# Designing a nanobody against a YafQ family toxin

The target is a type II toxin-antitoxin system YafQ family toxin from Pseudomonas aeruginosa.

Target sequence: MNREAVLHEQFKRELHNEKQAGRDLTKLKQAMQILSQGGVLPFEYCDGPLVSGQGSHTCVVGIGLHLIYKVDVEMGWVVFARLGSSSIFE

Starting nanobody, numbered sequentially along the chain: QVQLQESGGGLVQPGGSLRLSCAASGFTSRILFMRWYRQAPGEEREFVAFILLKKGIINYADSVKGRFTISRDNGKNTLYLQMNSLKPEDTAVYFCVAVDKDAQPSWGQGTQVTVSS

Predicted complex (target, then binder):
């Protein structure tokens, strides 16, 4: 099932920063496409829940690059919440 | 840079218990989080348990919550998965993965758990 992609304001700022730094975003773009199509990320993304019971996930989307996203099953959304180094977990 | 070795799998009766170990070596001080996954024959890998090491945040799949407990040995680079009240549905190869601060994953080779009467 396709999901509506919702970009959190913090994710937008973090994405802009990564683009300005010249980061390779190929794997991020692939992950976002898979998730927006209602798919499950392949095992190499190391995807899995971050916070119990809330649908938040973390995965690896490049060298030094982590993604936090949330699936809202009731709304049919995938919310892209955070993007960046390990500091996004602090 | 991190190497993982799982152990502790085996054959167990329904209702029984096993404790899996995932021993990490190499640059283990850089590990950000660890997960357990499992894969039954003909199926995709399924999330089981997660720990964010610095903050101690722990999360489980709904199918194992209340039966499985993730923990680690302070000062030893070993992650544990205590599996209680085992069911035939828990039969799978169990994998650990460690993701470091550079978003670099390291996978173990897996350990077989078989729950059968």
């Amino acid at each position: 099932m396709n999901r509506e992609a919702v970009l959190h304001e913090q994710f937008k700022r973090e994405l802009h920063n990564e683009k300005q730094a010249g980061r390779d975003l190929t794997k991020l773009k692939q992950a976002m496409q898979i998730l927006s199509q209602g798919g499950v990320l392949p095992f190499e993304y190391c995807d899995g829940p971050l916070v119990s019971g809330q649908g938040s996930h973390t995965c690896v989307v490049g060298i030094g690059l982590h993604l936090i996203y949330k699936v809202d099953v009731e709304m049919g959304w995938v919310v892209f919440a955070r993007l960046g180094s390990s500091s996004i977990f602090e | 840079q991190v190497q993982l070795q799982e152990s502790g799998g085996g054959l167990v009766q329904p209702g029984g218990s096993l404790r899996l170990s995932c021993a990490a070596s190499g640059f283990t001080s850089r590990i950000l989080f660890m997960r357990w996954y499992r894969q039954a024959p003909g199926e995709e890998r399924e999330f089981v348990a997660f720990i964010l090491l610095k903050k101690g945040i722990i999360n489980y799949a709904d199918s194992v919550k209340g039966r499985f407990t993730i923990s680690r040995d302070n000062g030893k680079n070993t992650l544990y998965l205590q599996m209680n009240s085992l069911k035939p549905e828990d039969t799978a190869v169990y994998f650990c993965v460690a993701v470091d601060k550079d978003a670099q994953p390291s996978w173990g080779q897996g350990t077989q758990v078989t729950v059968s009467s």

All structures and binding changes here are computer predictions rather than measurements.

## Variant 1

Problem: Is A103N, in CDR3, expected to be affinity-enhancing or affinity-reducing?

Solution: Expected to be strongly reducing. The binder's Ala103 nestles among target Val60, Gly64, Leu65 and His66, and with asparagine there is no reliable binding mode. A larger, polar side chain probably cannot fit. The starting design remains the current lead.

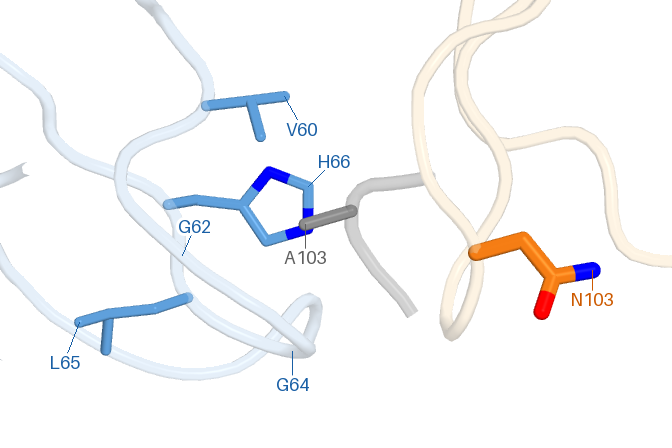
A103N laid onto the starting pose near target Val60, Gly64, Leu65 and His66, with the old side chain gray, the new one orange and target residues blue. These views use one predicted model apiece and draw its polar contacts as dashes; the text follows the consensus of the predictions, so the two can differ.

## Variant 2

Problem: Should I expect F50Y, in CDR2, to boost binding?

Solution: No, expect a decline. The binder's Phe50 lies against target Leu50, whereas the tyrosine variant cannot be placed with confidence. The added hydroxyl may suit this nonpolar contact poorly. Phe50 stays.

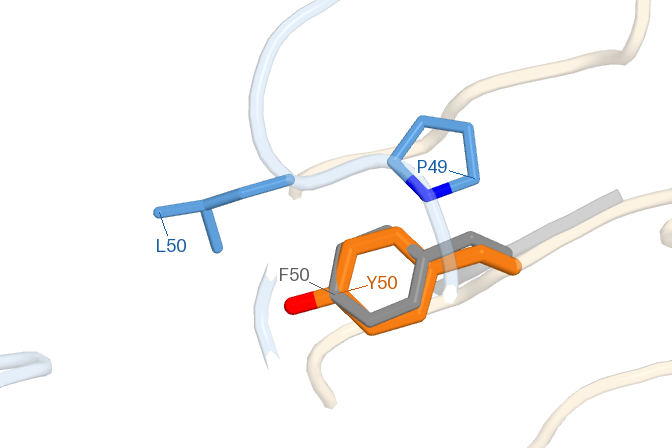
F50Y beside target Pro49 and Leu50.

## Variant 3

Problem: Is the target predicted to be bound less tightly after F33Y in CDR1 and P105I in CDR3?

Solution: No, much more tightly. Tyr33 keeps phenylalanine's contact with target Thr58, while Ile105 retains proline's contact with target Cys46 and also reaches Val60. The binder's Val97 now meets Cys46, and its Lys101 gains a backbone hydrogen bond to target His66. Fuller hydrophobic packing may help, though neither edit is tested alone. This becomes the current lead.

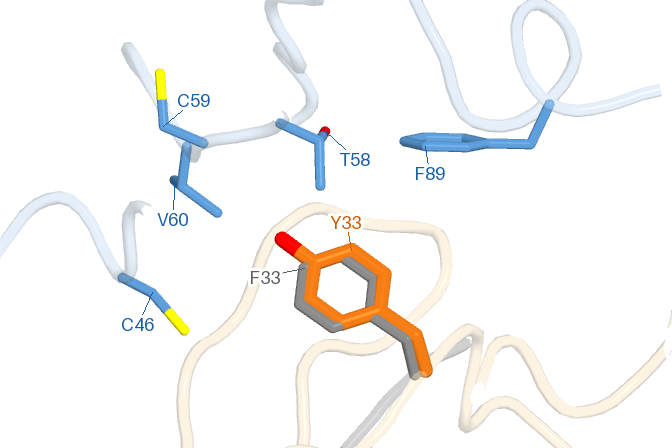
F33Y near target Cys46, Thr58, Val60 and Phe89.

## Variant 4

Problem: Are L32H and Y33V, both in CDR1, expected to enhance or reduce affinity?

Solution: Expected to reduce it greatly. In the current lead, Leu32 touches target Ser86 and Phe89, and Tyr33 covers target Thr58. The variant has no dependable pose. Added polarity at 32 or the missing ring at 33 could be responsible, and neither edit is kept.

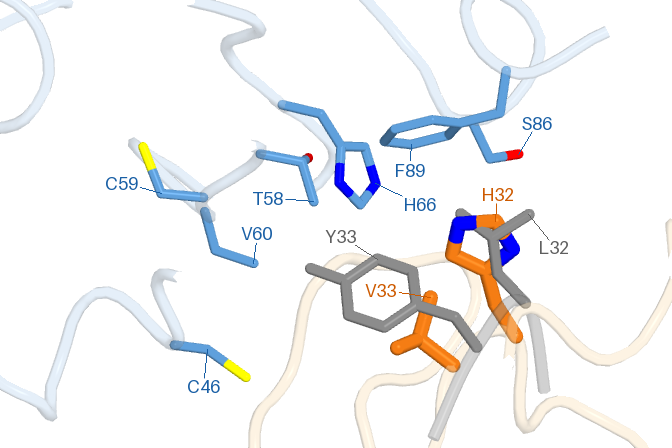
L32H and Y33V near target Thr58, Ser86 and Phe89.

## Variant 5

Problem: Should I expect K101Y, in CDR3, to boost binding?

Solution: No, expect essentially no change. Tyrosine rests against target Ser86 as lysine does, although the backbone hydrogen bond to target His66 disappears. A positive charge seems unnecessary here. The current lead keeps Lys101.

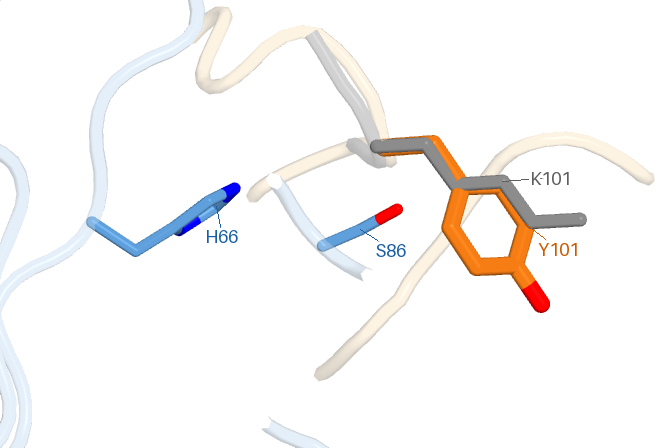
K101Y beside target His66 and Ser86.

## Variant 6

Problem: Is the target predicted to be bound less tightly after L52V, in CDR2?

Solution: Yes, much less tightly. The binder's Leu52 reaches target Phe89, but the shorter valine makes no lasting contact. Binder Arg35, Lys55 and Lys101 lose hydrogen bonds to target Pro49, Phe89 and His66 respectively, while Asn59 gains contacts at target Val51 and Ser52. Leucine may help seat the wider interface, and it stays.

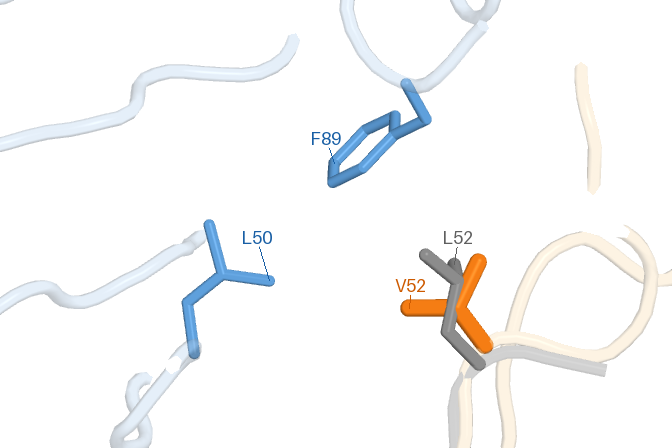
L52V near target Leu50 and Phe89.

## Variant 7

Problem: Are F50W and K55L, both in CDR2, expected to enhance or reduce affinity?

Solution: Expected to reduce it sharply. Trp50 still meets target Leu50, but Leu55 only grazes target Phe89, giving up lysine's hydrogen bonds to the Phe89 and Glu90 backbone. The binder's Arg35 also trades backbone partners, losing target Pro49 and Thr58 and gaining Asp47. Either the bulkier ring or the lost amine could explain the drop, and both edits are discarded.

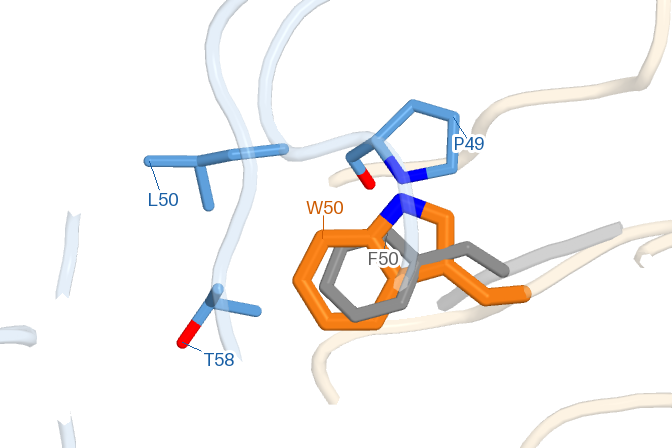
F50W near target Pro49, Leu50 and Thr58.

## Variant 8

Problem: Should I expect D100T, K101Y and D102E, all in CDR3, to boost binding?

Solution: Yes, a boost is likely. Thr100, like aspartate, only brushes target His66. Tyr101 preserves the contacts with target His66 and Ser86, and Glu102 keeps the main-chain hydrogen bond to target Gly64. The binder's Leu32 loses touch with Ser86. These contacts do not explain the gain, and K101Y alone is neutral in variant 5. All three edits enter the current lead.

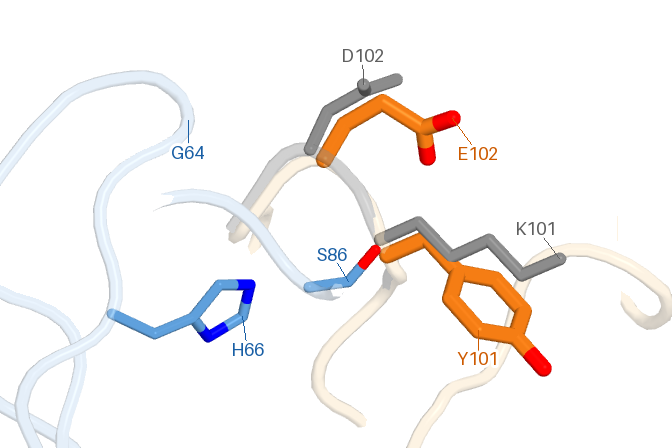
K101Y and D102E near target Gly64, His66 and Ser86.

## Variant 9

Problem: Is the target predicted to be bound less tightly after Y33F, E102D and I105P?

Solution: Yes, far less tightly. These edits restore starting residues. Phe33 still touches target Thr58 and Asp102 still bonds to target Gly64, but Pro105 cannot reach target Val60. At target Cys46, the binder's Val97 loses contact and Trp107 gains it. The result mirrors variant 3, again without isolating a cause. The current lead stands.

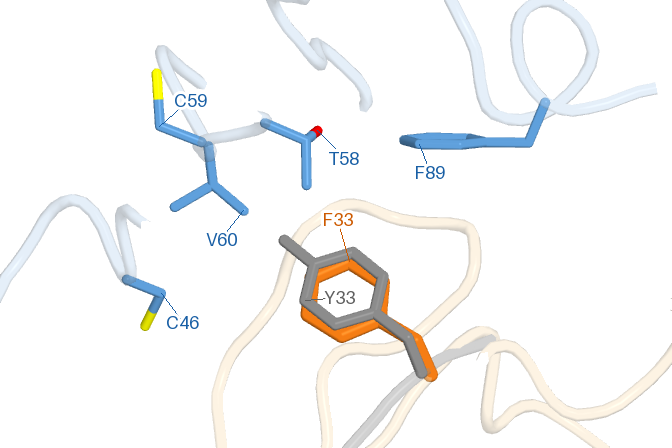
Y33F near target Cys46, Thr58, Val60 and Phe89.

## Variant 10

Problem: Are Y33V, F50Y and L52F expected to enhance or reduce affinity?

Solution: Expected to reduce it greatly. In the current lead, Tyr33 meets target Thr58, Phe50 meets target Leu50, and Leu52 now only skims target Phe89. No trustworthy pose emerges for the variant. F50Y is unfavorable alone, but the other edits may add to the loss. None is kept.

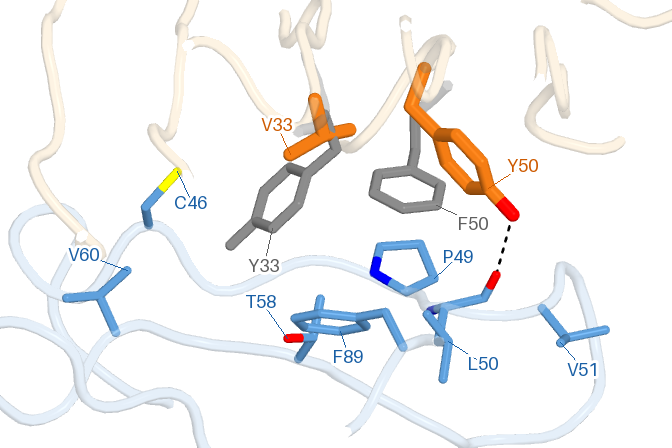
F50Y and Y33V near target Leu50, Thr58 and Phe89.

## Variant 11

Problem: Should I expect K55H in CDR2 and A103D in CDR3 to boost binding?

Solution: No, expect a steep decline. The current lead's Lys55 bonds to the backbone of target Phe89 and lies along Glu90, while its Ala103 tucks in beside target Val60 and Leu65. The variant has no reliable placement. Burying a charge at 103 is probably costly, and histidine may lack lysine's reach. Both edits are dropped.

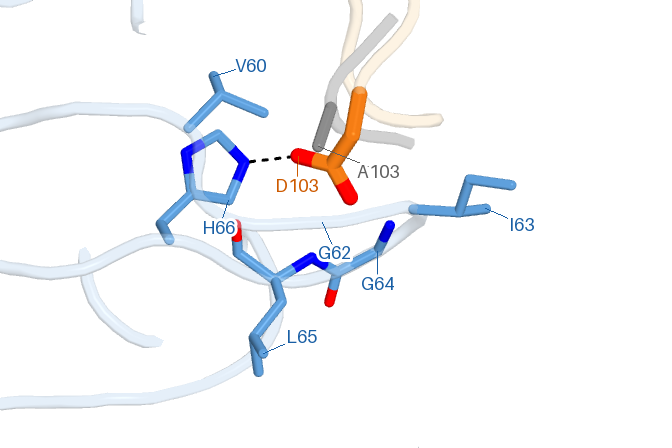
A103D among target Val60, Gly64, Leu65 and His66.

## Variant 12

Problem: Is the target predicted to be bound less tightly after L32T, K55L and N59A?

Solution: Yes, less tightly. Thr32 and Leu55 make only glancing contact with target Phe89, replacing leucine's packing and lysine's hydrogen bond. Ala59 touches target Val51 and Ser52 but loses asparagine's hydrogen bond to Ser52. New contacts from binder Tyr33 to Phe89 and from the binder's Tyr60 backbone to Ser52 apparently cannot compensate. The current lead is unchanged.

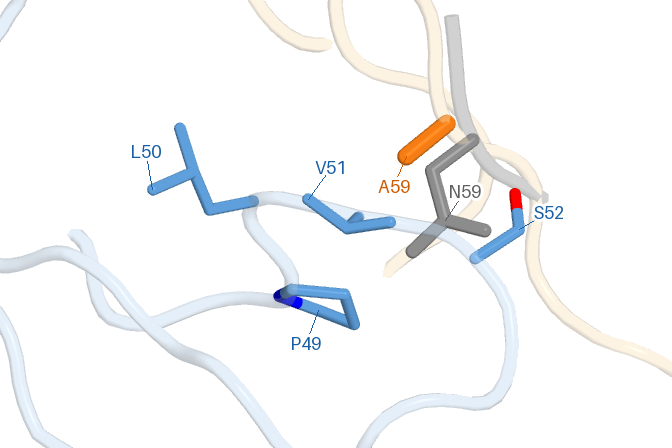
N59A beside target Leu50, Val51 and Ser52.

## Variant 13

Problem: Is N59T, in CDR2, expected to be affinity-enhancing or affinity-reducing?

Solution: Expected to be enhancing. The binder's Asn59 hydrogen-bonds to target Ser52, whereas threonine bonds to the backbone of target Leu50 while staying against Ser52. Its short, hydroxyl-bearing side chain may fit this loop more closely. The variant becomes the current lead.

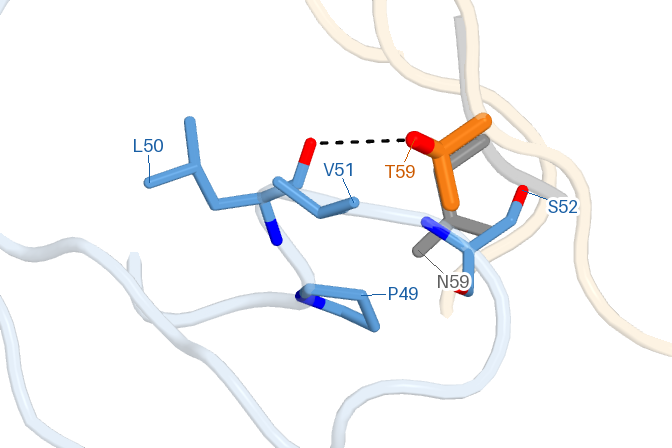
N59T beside target Leu50, Val51 and Ser52.

## Variant 14

Problem: Should I expect L32Y and Y33W in CDR1, with I58V in CDR2, to boost binding?

Solution: No, expect a large decline. Tyr32 adds target Ser86 to its Phe89 contact, and Trp33 adds target Cys46 to Thr58. Val58 loses isoleucine's faint contact with target Ser52, and binder Arg35 loses its bond to the target's Pro49 backbone. The larger rings may disturb the fit despite touching more. No edit is kept.

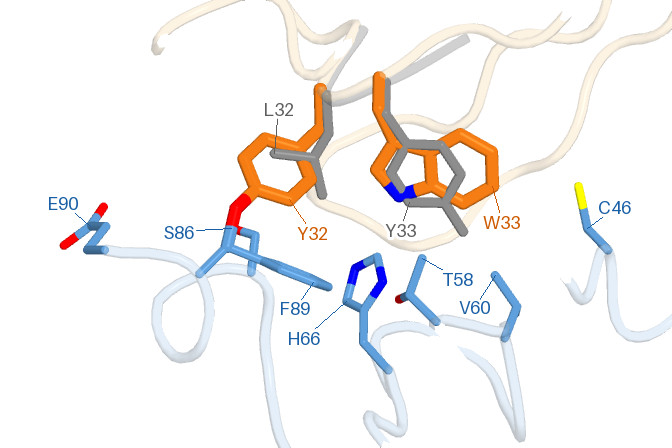
Y33W and L32Y near target Cys46, Thr58, Ser86 and Phe89.

## Variant 15

Problem: Is the target predicted to be bound less tightly after T59N, Y101K and E102S?

Solution: Yes, less tightly. Asn59 swaps the hydrogen bond with target Leu50 for one with Ser52, while Lys101 and Ser102 preserve their predecessors' contacts. Binder Leu32, Leu52 and Lys65 regain target Ser86, Phe89 and Ser52 respectively. Undoing N59T plausibly contributes to the loss, though the CDR3 edits may too. The current lead stands.

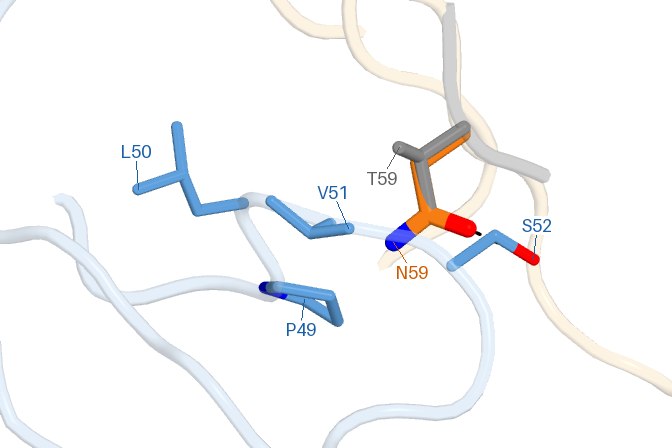
T59N beside target Leu50, Val51 and Ser52.

## Variant 16

Problem: Are Y101K and A103L, both in CDR3, expected to enhance or reduce affinity?

Solution: Expected to reduce it sharply. The current lead's Tyr101 and Ala103 flank target His66, and the variant finds no dependable pose. Since lysine is tolerated at 101 in earlier designs, leucine's bulk at 103 is the likelier cause, despite its nonpolar character. Neither edit is kept.

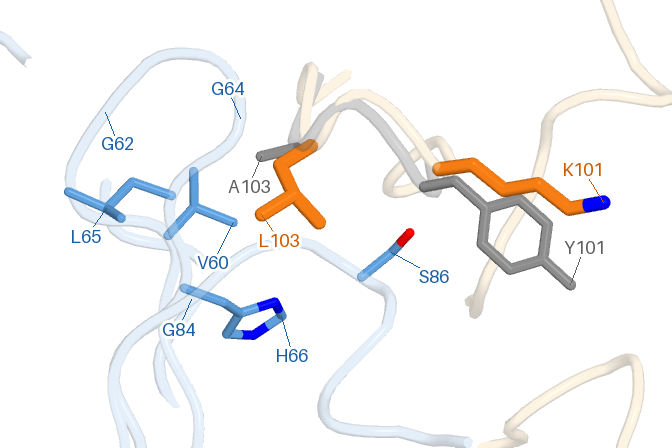
A103L and Y101K near target Val60, Leu65, His66 and Ser86.

## Variant 17

Problem: Should I expect A103S, in CDR3, to boost binding?

Solution: No, expect a decline. Serine keeps alanine's packing against target Val60, Gly64 and His66, loses it against Leu65, and hydrogen-bonds to the backbone of Gly62, Gly64 and Leu65. Those bonds may not repay the cost of stripping water from a hydroxyl in so tight a space. Ala103 stays.

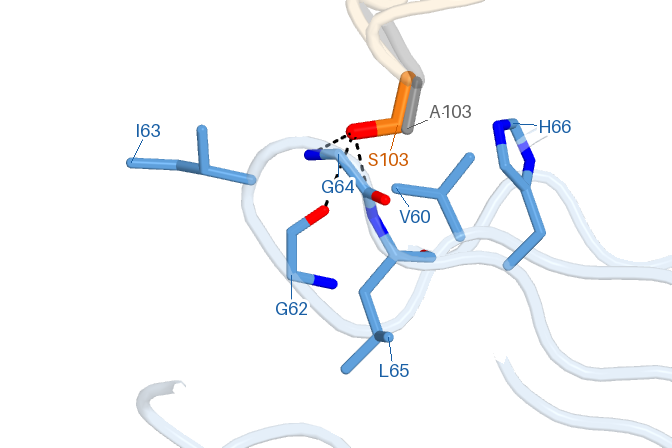
A103S among target Val60, Gly62, Gly64, Leu65 and His66.

## Variant 18

Problem: Is the target predicted to be bound less tightly after L32V, Y33W and I105V?

Solution: Yes, much less tightly. Val32 still touches target Phe89, and Trp33 spreads from target Thr58 to Cys46 and Phe89, but Val105 falls short of target Val60. Binder Phe50 and Leu52 gain contacts, yet Arg35 loses its bonds to target Gly48 and Pro49, and Val99 leaves Cys46. Crowding at 33 and a gap at 105 are both plausible causes. The edits are discarded.

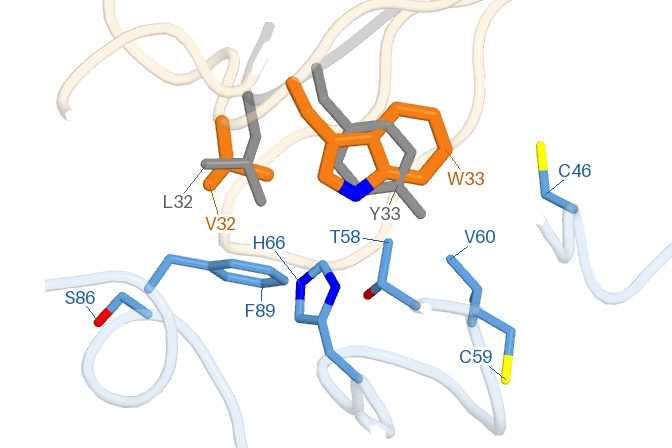
Y33W and L32V near target Cys46, Thr58, Ser86 and Phe89.

## The final design

The best design overall is variant 13, carrying F33Y, N59T, D100T, K101Y, D102E and P105I. It has a confidently modelled interface and is predicted to bind far better than the start.

Final sequence: QVQLQESGGGLVQPGGSLRLSCAASGFTSRILYMRWYRQAPGEEREFVAFILLKKGIITYADSVKGRFTISRDNGKNTLYLQMNSLKPEDTAVYFCVAVTYEAQISWGQGTQVTVSS

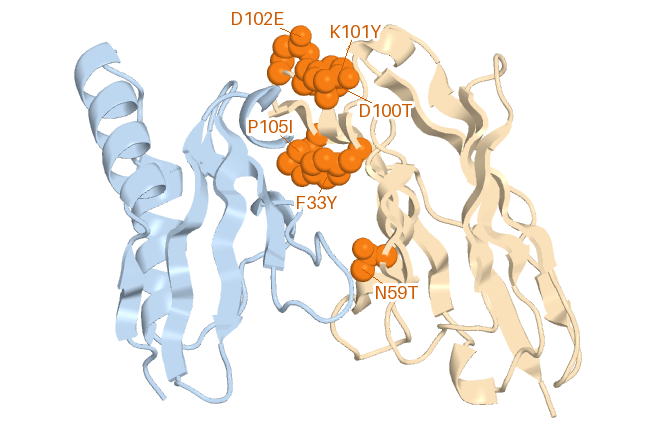
The final complex, with the target pale blue, the binder pale orange and side chains that differ from the start as orange spheres.

## What this target wants from a binder

The predictions favor a close hydrophobic fit around target Cys46 and Val60, supplied by binder Val97, Val99, Ala103 and Ile105. Position 103 is best left as alanine: even serine fares worse, and variants with larger residues lose a reliable pose.

Along the target's Cys46 to Ser52 loop, they favor phenylalanine at binder position 50 and a small hydrogen-bonding threonine at 59. Binder Arg35 and Tyr37 bond to this loop's backbone, while Arg45 and Phe47 meet target Phe43 and Pro49, though none of these four is varied.

Around target Thr58, Phe89 and Glu90, the favored binder residues are tyrosine at 33, leucine at 32 and 52, and a long, hydrogen-bonding lysine at 55, with the evidence for 32, 33 and 55 coming from combined edits. Positions 101 and 102 hydrogen-bond through their backbone and appear more tolerant.

The predictions argue against shortening Leu52, adding a hydroxyl at 50, enlarging Ala103 and, less directly, placing valine or tryptophan at 33. Extra contacts alone are a poor guide, especially when they come with the loss of Arg35's hydrogen bonds.